Q: How does a small protein grip a site that combines an exposed strand edge, nonpolar patches and positively charged loops? The target is the small subunit of nitrite reductase (NADH) from Actinomycetes.

Its sequence: MTTTPEATIVRERAGRPAARWFDICSYAGLTPERGACAMVEGTQVAIFRTFDGRLYALSNLDPFSGAYVLSRGILGTRDEAPTVASPMYKQVFDLRTGACLDDPRVALPTFPVRRSGDRVEVALTDEHRQ

The starting 72-residue minibinder: MKLIDVRKLEEKVFLVILEYDGIEYEAKVKVMDNGFPDPPAVYSKEPKIVFMPAEFQDQLFDLLGKIDFSKV

Structure prediction before any mutation:
Amino acid sequence: MTTTPEATIVRERAGRPAARWFDICSYAGLTPERGACAMVEGTQVAIFRTFDGRLYALSNLDPFSGAYVLSRGILGTRDEAPTVASPMYKQVFDLRTGACLDDPRVALPTFPVRRSGDRVEVALTDEHRQ
Amino acid sequence: MKLIDVRKLEEKVFLVILEYDGIEYEAKVKVMDNGFPDPPAVYSKEPKIVFMPAEFQDQLFDLLGKIDFSKV
């Protein structure tokens, strides 16, 4: 490897789960403002490319409905936070943090996501990869 | 996207097997009391990472909506 590895396993000493990056899709394969999803090692991840080209990844499982539908949500903005509204019951989630803006007791898992060249990669820990 | 098979696993739960662009996928679909399928997790054997852009999802939910699960 003369540059950055295509996939990186991040290991820490005891008490933290290891993280691994997975190659998901081309960056061009994400339509701005229309969510996609991916099944990665047993976890279904919603992936969003906002109009400004930034990437976000959340669990695709809507905790209010129990359905795998966040990737079909409507993107928006609330108080400068980028958001997605679930199509089922319209709860709004912060794309950066996963927090439900309508019910502070609820949050979705978020996942690191990056553009590496022309590829989109998502990081999962061993706990996410069940 | 093409439906390959539908099998009942248990009450209100079905295994749906479908094909898209030469790849076979499976999904465990829960059918709600109103008869509509809940959007499922989707898997394949290869590739192990399943990418589902908006077009895939549109075709998937259209396909699932056309299945008469009462006849399975």
């Amino acid at each position: 490897m003369t540059t950055t590895p295509e996939a990186t396993i991040v290991r820490e000493r005891a008490g933290r789960p290891a993280a691994r990056w997975f190659d998901i899709c081309s960056y061009a394969g994400l339509t701005p403002e229309r969510g996609a999803c991916a099944m990665v090692e047993g976890t279904q991840v919603a992936i969003f490319r906002t109009f400004d080209g930034r990437l976000y990844a959340l669990s695709n499982l809507d905790p209010f409905s129990g359905a795998y539908v966040l990737s079909r949500g409507i993107l928006g903005t609330r108080d400068e936070a980028p958001t997605v509204a679930s199509p089922m019951y319209k709860q709004v989630f912060d794309l950066r943090t996963g927090a439900c803006l309508d019910d502070p007791r609820v949050a979705l898992p978020t996942f690191p996501v990056r553009r590496s060249g022309d590829r989109v990669e998502v990081a999962l820990t061993d706990e996410h990869r069940q | 996207m093409k439906l390959i098979d539908v099998r009942k696993l248990e009450e209100k739960v079905f295994l749906v097997i479908l094909e898209y662009d030469g790849i076979e996928y499976e999904a465990k679909v829960k059918v709600m009391d109103n008869g509509f399928p809940d959007p499922p997790a989707v898997y394949s054997k290869e590739p192990k990472i399943v990418f589902m852009p908006a077009e895939f999802q549109d075709q998937l939910f259209d396909l699932l909506g056309k299945i008469d699960f009462s006849k399975v």

A: The structures and binding effects here are all computed, so experiments might disagree. Initially, binder Val50 and Met52 pair backbones with target Met39 and Cys37, while binder Asp58 forms salt bridges with target Arg34 and Arg72. Each design is compared with the incumbent, the best so far.

Q: What does Q57E do in the binder's first helix?

A: It is expected to enhance affinity and becomes the incumbent. Glu57 keeps glutamine's hydrogen bond to target Ser71 but exchanges contacts with target Gly35 and Cys37 for packing against Arg72. A negative charge plausibly suits that arginine, though no salt bridge appears. Binder Lys48 also gains a backbone hydrogen bond with target Glu41.

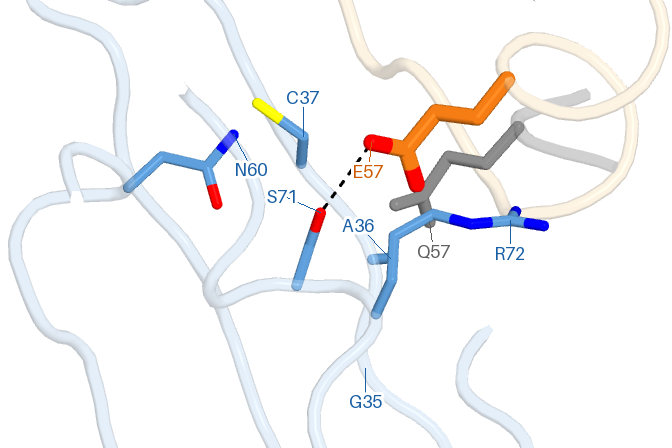
Q57E, with the old side chain gray, the new one orange, and target residues including Gly35, Ser71 and Arg72 blue. Dashes in these pictures mark polar contacts in a single prediction; a bond that most other predictions lack is treated as absent in the text.

Q: And D21S/S44N, in the binder's loops?

A: The predicted loss is large. Beforehand, Asp21 hydrogen-bonds to the backbone of target Met1 and Ser44 grazes target Met39. The mutant cannot be placed reliably, so neither the cause nor the responsible mutation is clear.

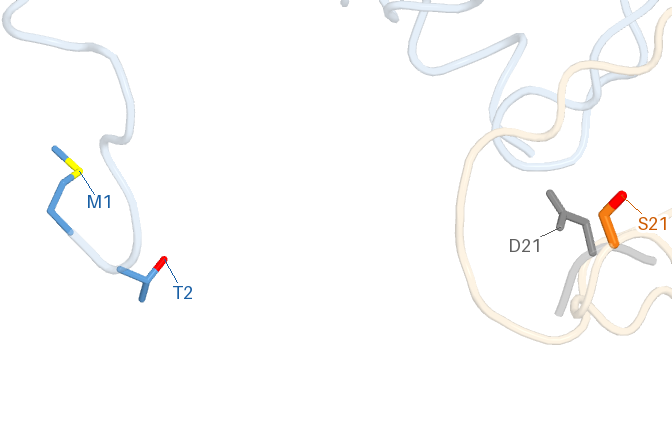
D21S beside target Met1 and Thr2.

Q: What about adding a hydroxyl to the helix with F61Y?

A: That is computed to be unfavorable. Both rings rest against target Arg72, so the contacts do not explain the difference.

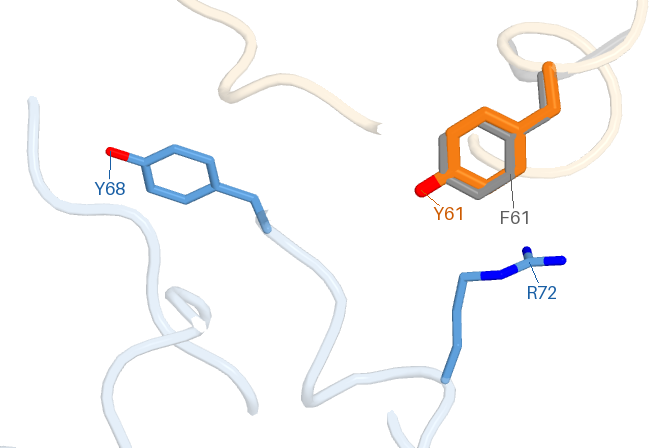
F61Y with target Tyr68 and Arg72.

Q: How does the loop mutation K48Q fare?

A: Predicted affinity is essentially unchanged, and Lys48 stays. Glutamine adds packing against target Glu41 and retains the backbone hydrogen bond to it, which either residue can supply.

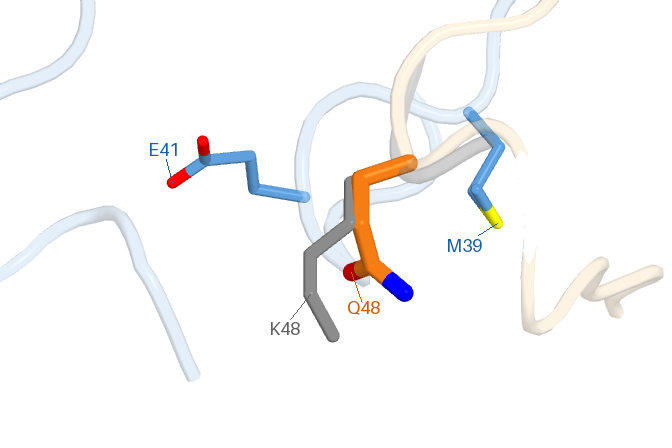
K48Q near target Met39 and Glu41.

Q: And P47K next door?

A: It is expected to reduce affinity. Proline brushes target Thr3, Thr4 and Met39, whereas lysine finds no lasting partner, and binder Lys48 loses its backbone bond. Proline's rigidity may hold this loop in shape.

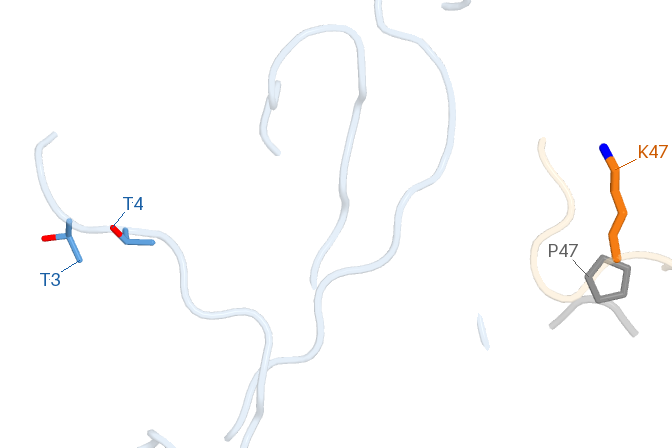
P47K with target Thr3 and Thr4.

Q: What happens with D38E/P40F in the fourth strand?

A: A predicted gain makes this the incumbent. Glu38 keeps contact with target Ala67 and adds packing and a hydrogen bond at target Tyr68. Phe40 lies against that tyrosine, which proline hardly reaches, and its backbone bonds to target Gln44. The binder shifts, bringing its Met32 and Phe36 into contact as Pro39 disengages. This design alone cannot apportion the credit.

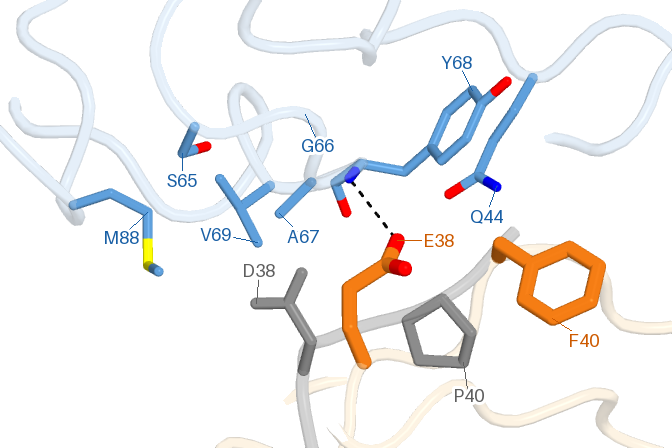
D38E/P40F among target Gln44, Ala67, Tyr68 and Val69.

Q: What about M32I/F51L, in the third and fifth strands?

A: The pair is computed to be unfavorable. Ile32 loses methionine's contact with target Ala67, Leu51 trades target Leu30 for Ala38, and the binder moves. Shorter reach at either position could be responsible.

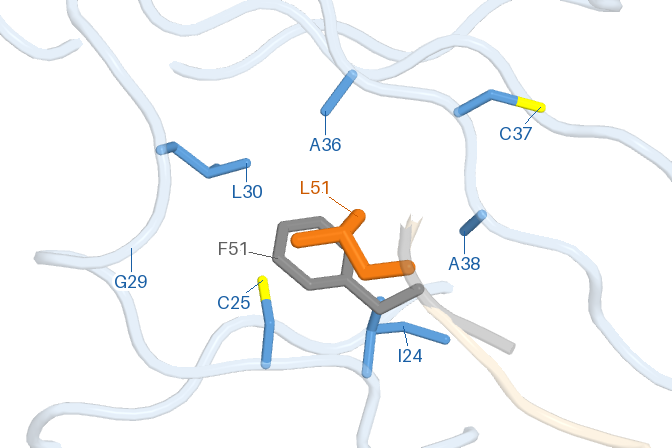
F51L with target Cys25, Leu30, Ala36 and Ala38.

Q: How does V50I affect the paired strand?

A: It brings a predicted loss. Backbone pairing and packing with target Met39 persist, but binder Tyr43 loses contact with that methionine. The extra carbon may crowd the area.

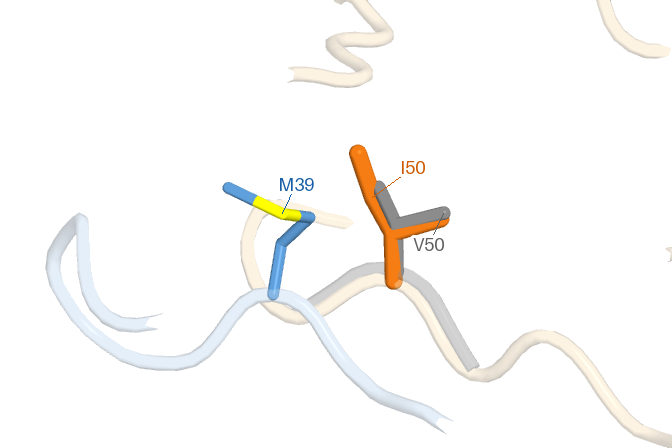
V50I beside target Met39.

Q: What if E38D restores the original aspartate?

A: This is computed to be favorable and becomes the incumbent. Asp38 gives up packing on target Tyr68 but still bonds to its backbone and touches Ala67. Binder Phe36 now reaches target Ala67 too, and the backbone of binder Pro39 bonds to target Gln44. The earlier paired gain therefore appears to come from P40F.

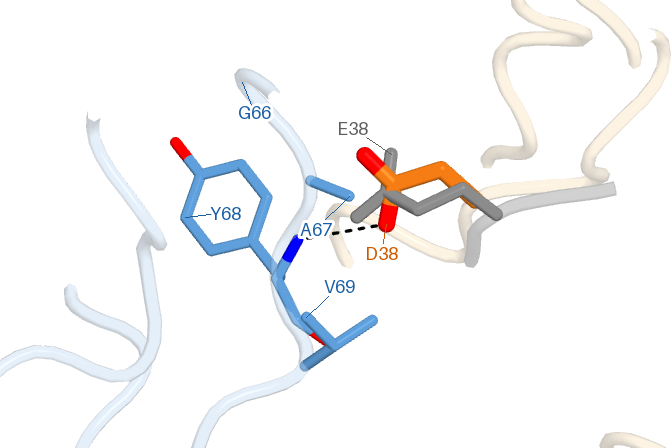
E38D alongside target Gly66, Ala67, Tyr68 and Val69.

Q: And V50M, back in the fifth strand?

A: It is expected to reduce affinity sharply. Methionine keeps valine's pairing and packing with target Met39, so contacts offer no explanation. Together with V50I, it suggests that anything larger than valine fits poorly.

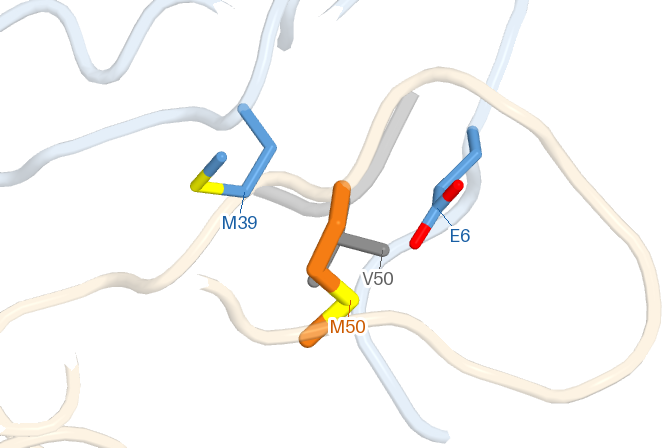
V50M with target Glu6 and Met39.

Q: What does A54I do in the helix?

A: It is computed to be about neutral, so alanine remains. Isoleucine touches target Thr31 as well as Arg34, but binder Asp58 loses its salt bridge to Arg34, and binder Val50 its packing on target Met39. These changes may cancel.

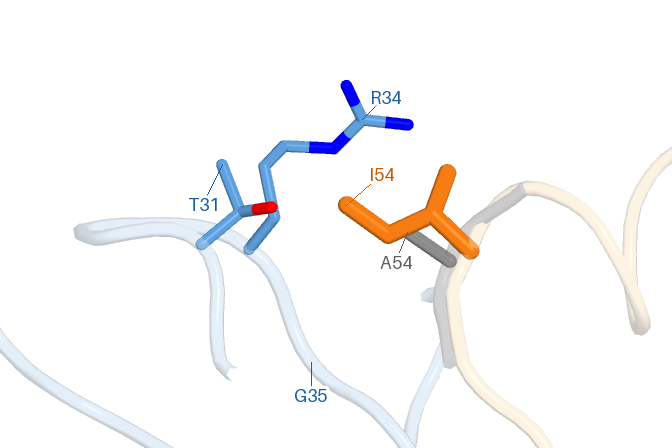
A54I near target Thr31, Arg34 and Gly35.

Q: Suppose D38N/E57Q replaces both acids with amides?

A: Expected affinity hardly moves, and the incumbent stands. The old contacts persist, while Asn38 adds a hydrogen bond to the backbone of target Gly66 and Gln57 to that of target Gly35. Given the earlier Q57E result, the mutations may offset each other, or the charge may matter less since the binder's shift.

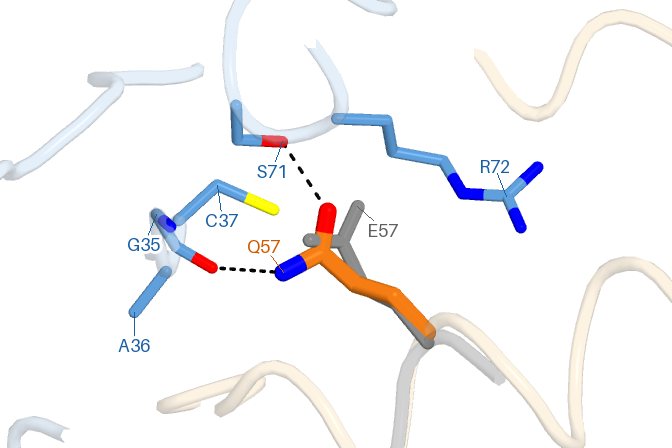
E57Q with target Gly35, Cys37, Ser71 and Arg72.

Q: How does F40M compare in the fourth strand?

A: There is no clear predicted change, and Phe40 is retained. Methionine preserves the packing on target Tyr68 and the backbone bond to target Gln44, so an aromatic ring seems unnecessary. Nonpolar reach, or a backbone freed from proline, may be what counts.

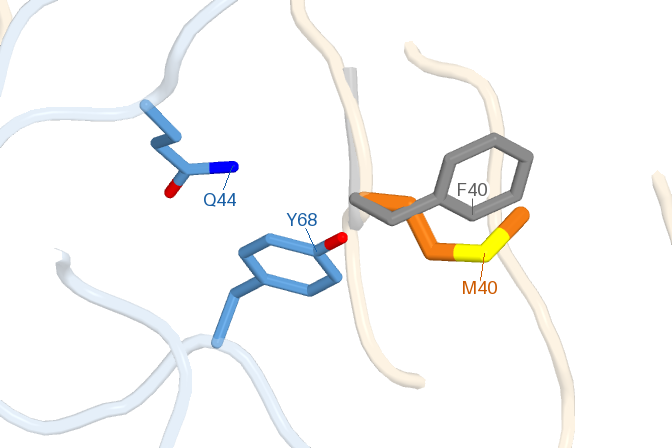
F40M beside target Gln44 and Tyr68.

Q: What about K48E/P53L, in the loops flanking the fifth strand?

A: They are computed to be strongly unfavorable. Lys48 by now only skims target Met39, while Glu48 puts a negative charge near target Glu41. Leu53, like proline, makes only glancing contact, and binder Met32 and Met52 lose packing. Charge repulsion and a loosened loop are both plausible, but cannot be separated here.

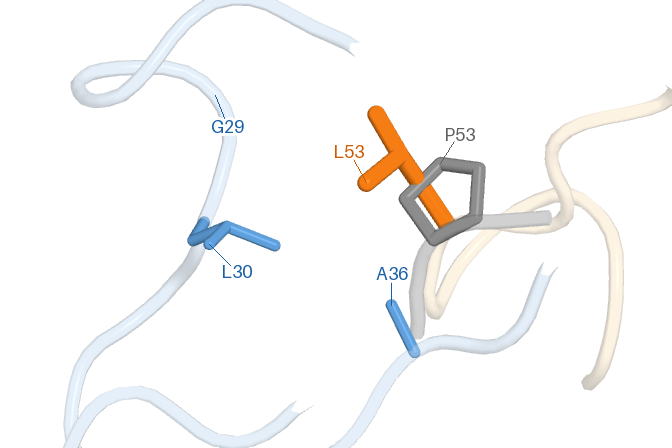
P53L near target Gly29, Leu30 and Ala36.

Q: And D38V/F51W, in the fourth and fifth strands?

A: A large predicted loss follows. Valine cannot make aspartate's hydrogen bond to target Tyr68. Tryptophan touches more of the target than phenylalanine, adding Ile24, Cys37 and Ala38, yet the binder shifts and its Met32 and Phe36 leave target Ala67. Either mutation could drive this.

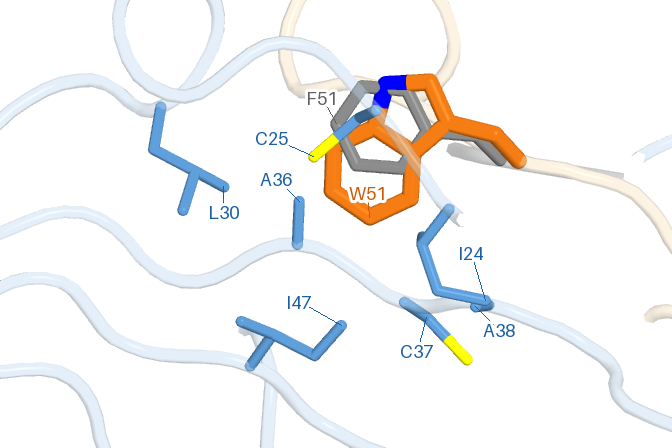
F51W among target Ile24, Cys25, Leu30, Ala36, Cys37 and Ala38.

Q: What does M32L do in the third strand?

A: Modelled affinity stays level, so Met32 is kept. Leucine drops the contact with target Gly66 but holds Ala67, perhaps the more useful partner.

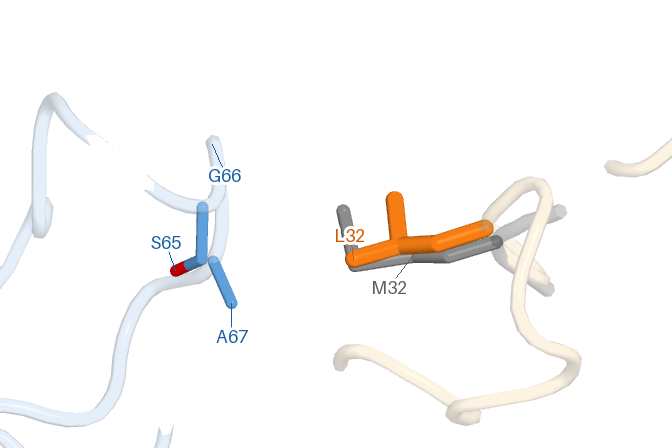
M32L with target Ser65, Gly66 and Ala67.

Q: Which design is best overall?

A: The one carrying P40F/Q57E, with a large predicted gain over the start and a confidently modelled interface.

Its sequence: MKLIDVRKLEEKVFLVILEYDGIEYEAKVKVMDNGFPDPFAVYSKEPKIVFMPAEFEDQLFDLLGKIDFSKV

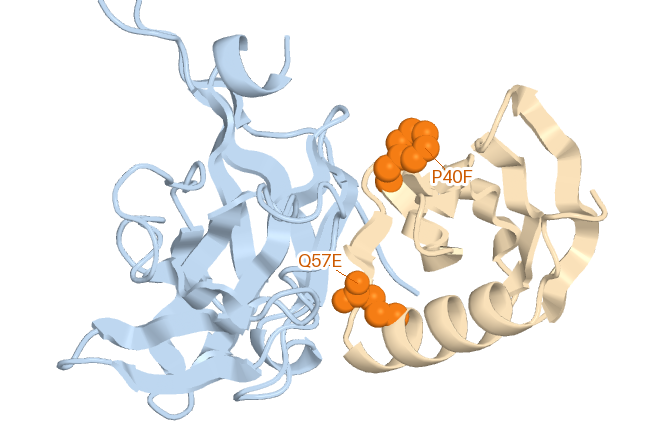
The final complex, with the target pale blue, the binder pale orange and the side chains changed by P40F/Q57E as orange spheres.

Q: So what does this target want from a binder?

A: The predictions favor a strand that pairs with target Cys37 and Met39, with compact valine at binder position 50, methionine at 52, and Phe51 against target Cys25, Leu30 and Ala36. Along the target loop from Gly66 to Val69, they favor sizable nonpolar residues at binder positions 32, 36 and 40 and a short hydrogen-bonding side chain at 38. In the binder's helix, Glu57 bonds to target Ser71, Asp58 pairs with target Arg34 and Arg72, and Phe61 rests on the latter.

On the binder, they disfavor enlarging Val50, adding a hydroxyl to Phe61 or replacing Pro47 with lysine. Resizing Phe51 and placing an acid near target Glu41 also look risky, although that evidence comes only from paired mutations.